The target was a NIPSNAP domain-containing protein from a Gammaproteobacteria bacterium.

Target sequence: MLYEIRNYHFNPELFEDYKTWARNEAGPYLRDNLDIVGFWVDSGIPAEINGEPMDALGSANITWIIRWEDMAQRESQFEATLTSPEWTDIFSRVPGGIDSYRRREAKFFEEL

Starting binder: QDPYDPDLSEEEMRAIFDEIVEAFERGEAGAGQELTEFIFFALRRLDPDSPFARRVRKFFVKNLQF

The predicted pose of the binder on its target:
């Protein structure tokens, strides 16, 4: 199994609008089409960070995790999910458009 | 209303795509949003099996992660 952890730094000024859009539109679509382990937003509780400081953007305020059999499944199914007419319509309403994502990170993890 | 001419040929769409990609790679403000909008317009019209459609999808997934 392969786990894709997606971390976003979404524009804080639009974050409440993002939560509404994600809850009502993006979340239902993505859960119907992908094997989602979780889809979470920052609670407002300060992160506990020890060691080297975070960069200027700080911690991500949105995280979601997708489970895949392998990269081949990810390449085909993620592409199909995100390029469908349904997704293009939903994403056309993301608050502030794609530029509201100040950073988007995808990491690929294996289970221990 | 769609901001792009619905009668654009694939060759015309390819030229527009390449121009916006160049702006995006230079880091021009707003280019990422314009690129996303154009990609969604193009994918609604292109033959999904065409080489250009495959190139557009791969570029989108690789570069516009969300």
């Amino acid at each position: 199994m392969l786990y894709e952890i997606r971390n976003y730094h979404f524009n804080p000024e639009l974050f409440e609008d993002y939560k509404t859009w994600a809850r009502n539109e993006a979340g239902p679509y993505l859960r119907d089409n992908l094997d989602i382990v979780g889809f979470w937003v920052d609670s407002g509780i300060p992160a506990e960070i020890n060691g080297e400081p975070m960069d200027a953007l700080g911690s991500a305020n949105i995280t979601w995790i997708i489970r895949w059999e392998d990269m081949a499944q990810r390449e085909s199914q993620f592409e199909a999910t995100l390029t469908s007419p349904e997704w293009t319509d939903i994403f056309s309403r993301v608050p502030g458009g794609i530029d509201s994502y100040r950073r988007r990170e995808a990491k690929f993890f294996e289970e221990l | 209303q769609d901001p792009y001419d619905p009668d654009l040929s694939e060759e015309e769409m390819r030229a527009i795509f390449d121009e916006i990609v160049e702006a995006f790679e230079r880091g021009e403000a707003g280019a990422g949003q314009e690129l996303t909008e154009f990609i969604f317009f193009a994918l609604r019209r292109l033959d999904p099996d065409s080489p250009f459609a495959r190139r557009v999808r791969k570029f989108f997934v690789k570069n516009l992660q969300f």

Nothing was tested at the bench; every structure and effect on binding is a prediction.

In the first mutant, arginine 44 to phenylalanine, predicted binding was preserved. Arg44, in the binder's second helix, had only grazed the target's Thr88. The mutant could not be placed reliably, leaving the ring's contacts unknown, and the starting design remained the parent.

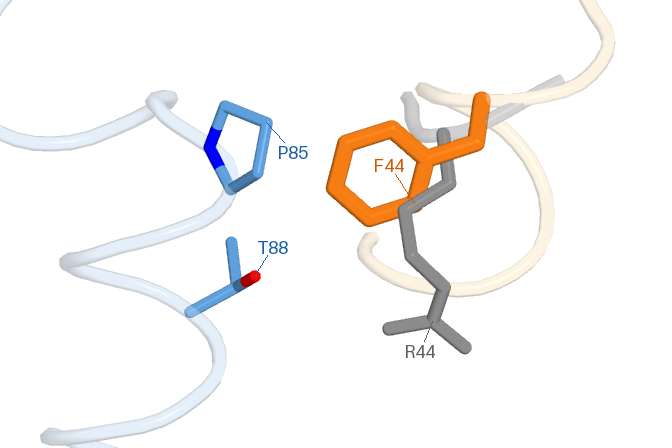
Arginine 44 to phenylalanine beside target Pro85 and Thr88, with the old side chain gray, the new one orange and target residues blue. In every panel, a dashed line is a polar contact in that particular model; the text counts only contacts that most of the models share.

With phenylalanine 66 to leucine, modelled binding stayed level with the parent's. Phe66, the binder's last residue, had rested against target Tyr8, Trp87, Phe91 and Tyr101, its backbone hydrogen-bonding to Arg6 and Tyr8. Leucine's placement was uncertain, but removing the ring from this aromatic cluster carried no evident cost.

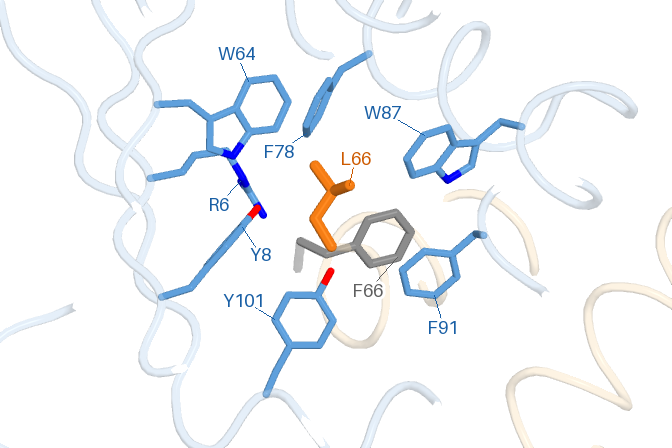
Phenylalanine 66 to leucine among target Arg6, Tyr8, Trp87, Phe91 and Tyr101.

Once phenylalanine 66 to methionine was introduced, the predicted interaction persisted much as before. Methionine is also hydrophobic but more flexible, and it too yielded no trustworthy arrangement. Neither replacement was kept.

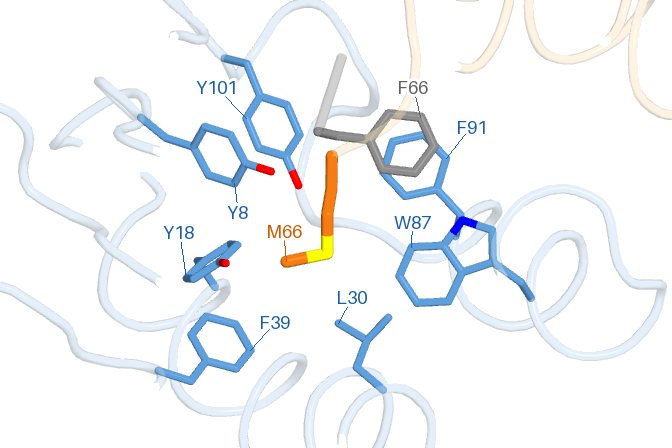
Phenylalanine 66 to methionine near target Tyr8, Trp87, Phe91 and Tyr101.

Pairing glycine 32 to alanine with glutamine 65 to serine brought a computed gain in complex formation. Ala32, in the second helix, brushed target Ile98 and Asp99 as glycine had, and Ser65, in the tail, retained the backbone hydrogen bond to target Arg104. Alanine may have steadied the helix, but these contacts did not explain the gain, and neither substitution was tested alone. Both passed into the new parent.

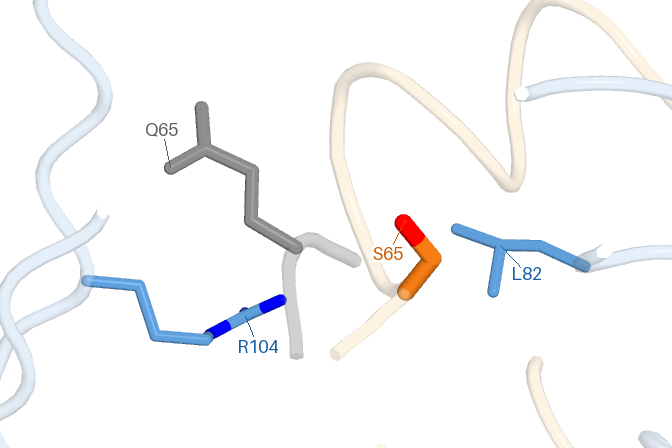
Glutamine 65 to serine near target Leu82 and Arg104, with the old binder laid onto the new pose.

After phenylalanine 40 to aspartate and phenylalanine 60 to tyrosine, the binder was predicted to hold the target more loosely. Phe40, in the second helix, had covered target Thr88 and Phe91, while Phe60, in the third, had met target Leu82. Burying a charge or a hydroxyl there could be costly, but the mutant's pose was unreliable and the blame could not be divided.

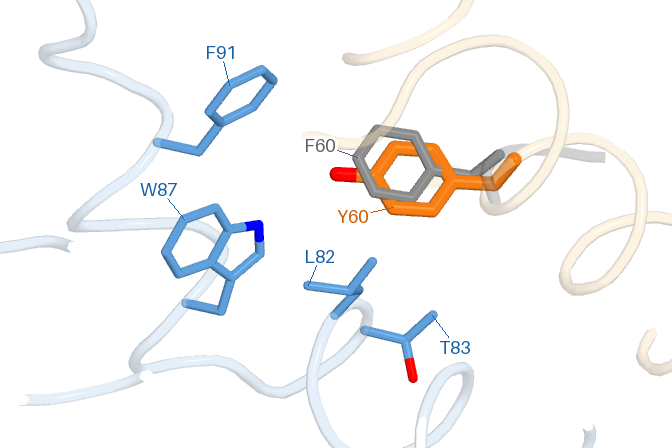
Phenylalanine 60 to tyrosine near target Leu82, Thr83, Trp87 and Phe91.

Leucine 43 to threonine reduced modelled target engagement. From the second helix, Leu43 had leaned on the target's Thr83, whereas threonine made no lasting contact. The shorter, more polar side chain probably could not span the gap.

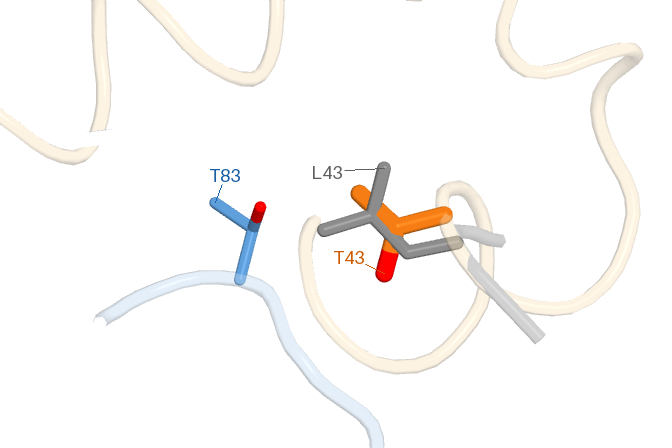
Leucine 43 to threonine opposite target Thr83.

Predicted binding improved under threonine 36 to valine. Thr36, in the second helix, had touched target Phe91; valine kept that contact and added target Ile98. Exchanging a hydroxyl for a methyl at nearly constant size plausibly suited these two nonpolar neighbours. Although binder Leu64 lost its backbone hydrogen bond to target Arg104, this mutant became the parent.

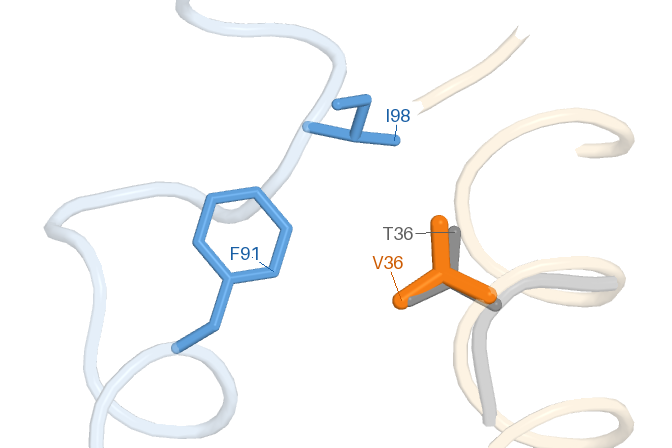
Threonine 36 to valine beside target Phe91 and Ile98.

For phenylalanine 60 to histidine, computed binding deteriorated relative to the parent. Phenylalanine had sat firmly against target Leu82, but histidine only skimmed Leu82 and Thr83. The smaller, more polar ring was presumably a poorer partner for leucine, and a new hydrogen bond from binder Ser65 to target Arg6 did not compensate.

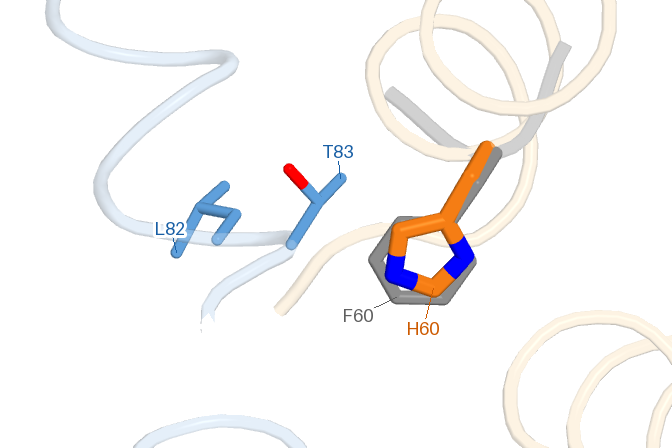
Phenylalanine 60 to histidine beside target Leu82 and Thr83.

When phenylalanine 40 to glutamine was introduced, the predicted interaction weakened. Glutamine still reached target Thr88 but lost Phe91, suggesting that the contact between the two rings mattered. Binder Phe66 picked up target Tyr18 and Phe39 without rescuing the mutant.

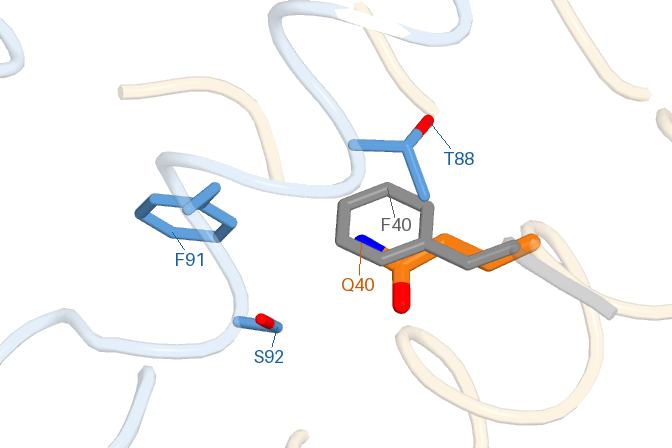
Phenylalanine 40 to glutamine near target Thr88, Phe91 and Ser92.

The consequence of arginine 57 to glutamate was a modelled loss in complex formation. Arg57, in the third helix, had lain against target Glu79 and Thr83 and formed a salt bridge with Glu79. Glutamate touched both residues but put two negative charges close together, so attraction had probably become repulsion.

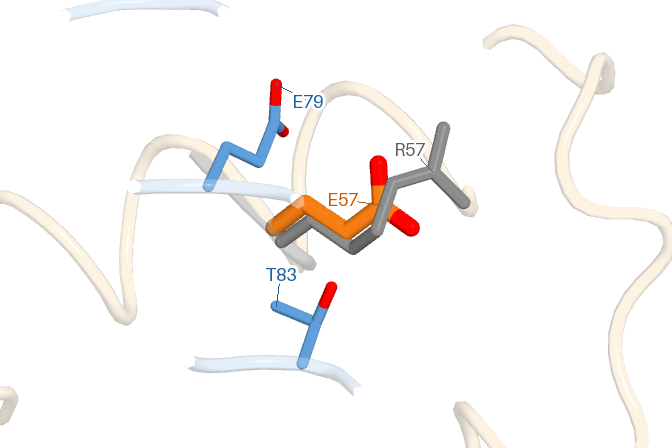
Arginine 57 to glutamate facing target Glu79 and Thr83.

After leucine 64 to alanine together with phenylalanine 66 to arginine, the predicted hold was far looser than the parent's. Leu64, ending the third helix, had made glancing contact with target Ile98 and Arg104. Phe66 had by now added target Leu30 and Trp64 to its aromatic neighbours. Arginine might have fitted badly in such nonpolar surroundings, near the target's own Arg6, but no dependable pose emerged and either substitution could have been responsible.

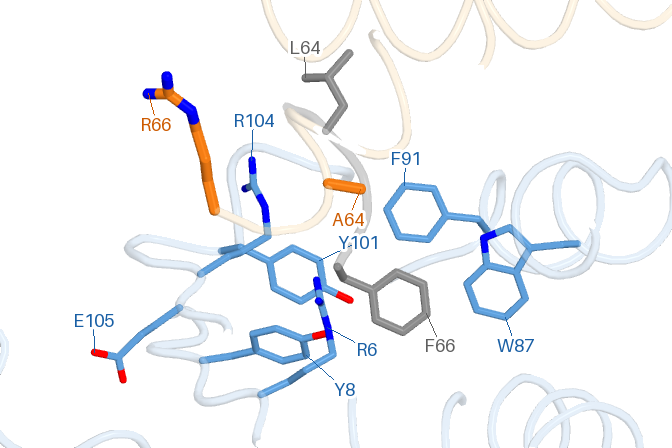
Leucine 64 to alanine and phenylalanine 66 to arginine, laid onto the earlier design's pose near target Arg6, Tyr8, Trp87 and Arg104.

Phenylalanine 66 to alanine greatly improved computed target engagement. Alanine kept only target Phe91 and Tyr101 from the ring's many neighbours and gave up the backbone hydrogen bonds to target Arg6 and Tyr8. Meanwhile, binder Ser65 gained hydrogen bonds to Arg6 through both backbone and side chain. A small terminal residue may have let the tail settle better, which would also fit the lack of gain from the bulkier leucine and methionine in the starting design. This mutant became the parent.

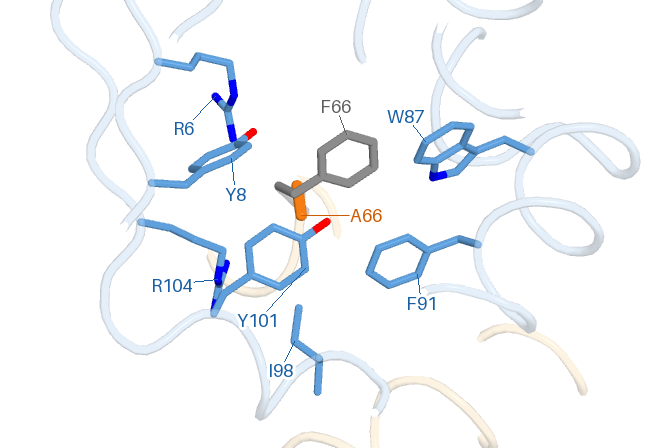
Phenylalanine 66 to alanine among target Arg6, Tyr8, Trp87, Phe91 and Tyr101.

Under leucine 43 to isoleucine, predicted binding was maintained, and the parent stood. Isoleucine met target Thr83 as leucine had. Since threonine is also branched at the beta carbon, its earlier loss more likely reflected size or polarity than branching.

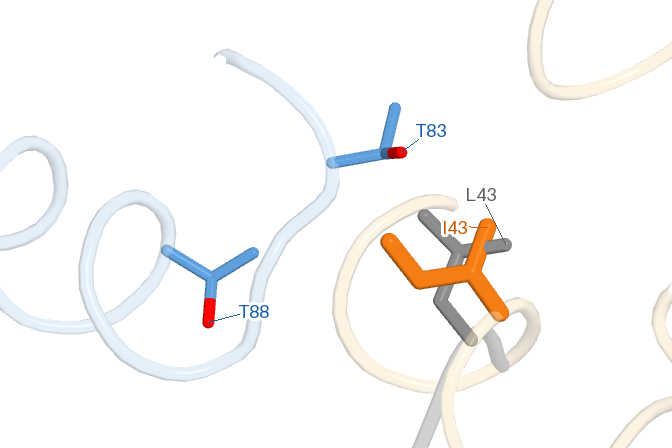
Leucine 43 to isoleucine near target Thr83 and Thr88.

With valine 36 to phenylalanine, modelled binding fell far below the parent's. The ring still contacted target Phe91 and Ile98, but the tail rearranged. Binder Ser65 lost its backbone bond to target Arg6, and Ala66 traded target Tyr101 for Trp87 and a backbone bond to Tyr8. The site apparently favored a nonpolar group but had little room for a large one.

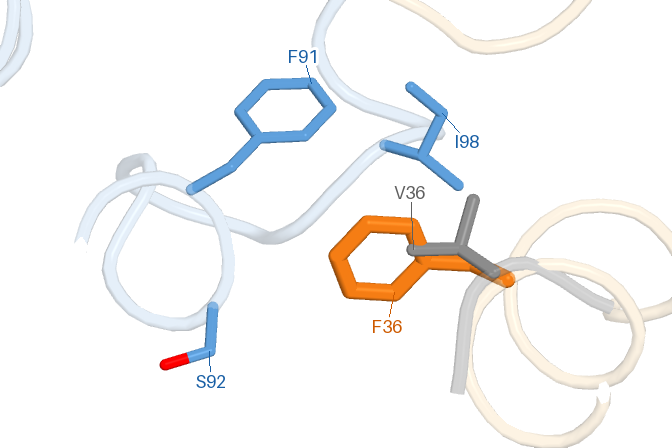
Valine 36 to phenylalanine beside target Phe91, Ser92 and Ile98.

Once leucine 64 to alanine was introduced alone, the predicted interaction weakened sharply. Alanine lightly touched target Ile98 and Arg104, as leucine had, and also Phe91, so direct contacts explained little. However, binder Ser65 lost both bonds to target Arg6, while Ala66 gained a backbone bond to target Tyr8. Leucine may have been positioning the tail, and its removal could have accounted for the earlier double mutant's loss without any contribution from arginine.

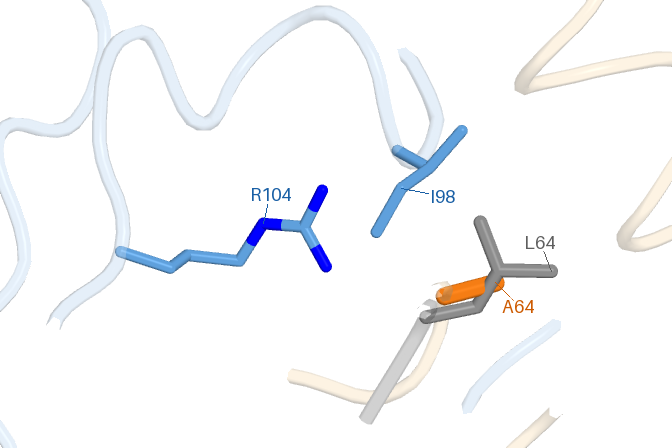
Leucine 64 to alanine near target Ile98 and Arg104.

Glutamate 11 to alanine made no appreciable difference to computed complex formation. Neither side chain at this position in the binder's first helix contacted the target consistently, and the substitution was not retained.

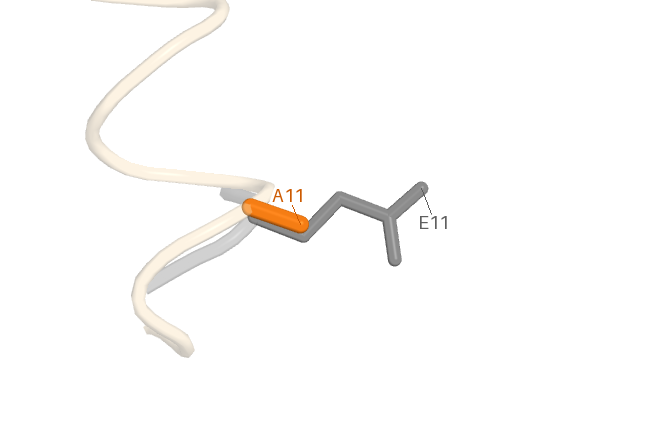
Glutamate 11 to alanine, with no target residue close enough to draw.

After phenylalanine 40 to serine, the binder was expected to hold on far more loosely than the parent. Serine touched and hydrogen-bonded to target Thr88 but, like glutamine, lost Phe91. Binder Ser65 also lost its backbone bond to target Arg6, although Leu64 and Ala66 gained backbone bonds to target Arg104 and Tyr8, respectively. The added hydrogen bonds seemed a poor exchange for the ring's nonpolar surface.

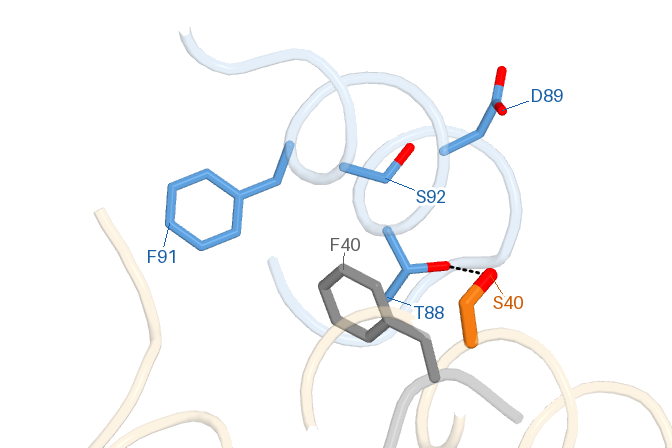
Phenylalanine 40 to serine near target Thr88, Asp89, Phe91 and Ser92.

Phenylalanine 38 to tyrosine left predicted engagement comparable to the parent's. Although in the second helix, neither ring made sustained contact with the target. A hydrogen bond appeared between binder Arg44 and target Thr88 without evident benefit, and the parent was kept.

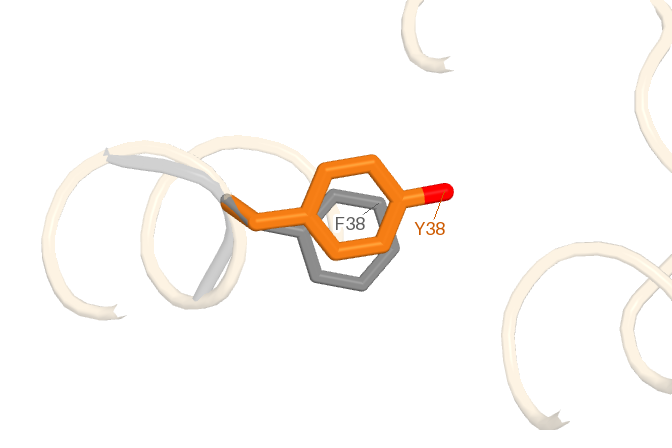
Phenylalanine 38 to tyrosine, with no target residue within drawing range.

The best design carried glycine 32 to alanine, threonine 36 to valine, glutamine 65 to serine and phenylalanine 66 to alanine. It was predicted to bind far better than the starting design, with a confidently modelled interface.

Final binder: QDPYDPDLSEEEMRAIFDEIVEAFERGEAGAAQELVEFIFFALRRLDPDSPFARRVRKFFVKNLSA

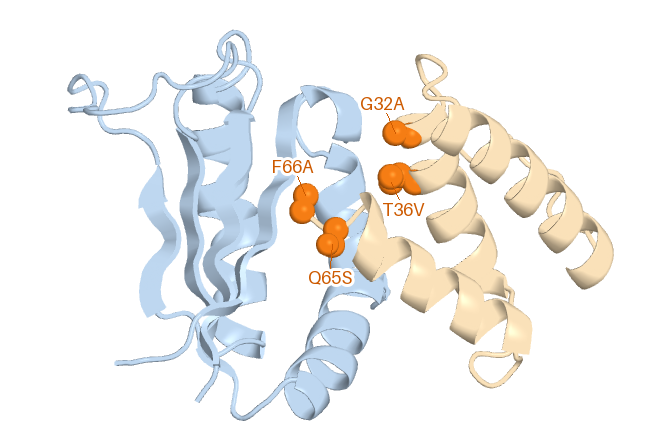
The final complex, with the target pale blue, the binder pale orange and side chains that differ from the start as orange spheres.

Against this target, the predictions favored nonpolar side chains of the appropriate size: compact Val36 against target Phe91 and Ile98, Phe40 over target Thr88 and Phe91, leucine or isoleucine at 43 against target Thr83, and Phe60 against target Leu82. They also favored positively charged Arg57 opposite target Glu79. Binder Gln33 hydrogen-bonded to the backbone of target Ile98, Val61 met target Phe78 and Glu79, and the Asn63 backbone bonded to target Arg104, but none of the three was varied.

At the binder's C-terminus, the preferred combination was Leu64, Ser65 bonding to target Arg6 and Arg104, and a small Ala66 against target Phe91 and Tyr101. All three large predicted losses from that parent coincided with Ser65 losing its backbone bond to Arg6, making it a contact worth watching. The predictions argued against polar replacements at binder positions 40, 43 and 60, a bulky ring at 36, a negative charge at 57 and shortening Leu64.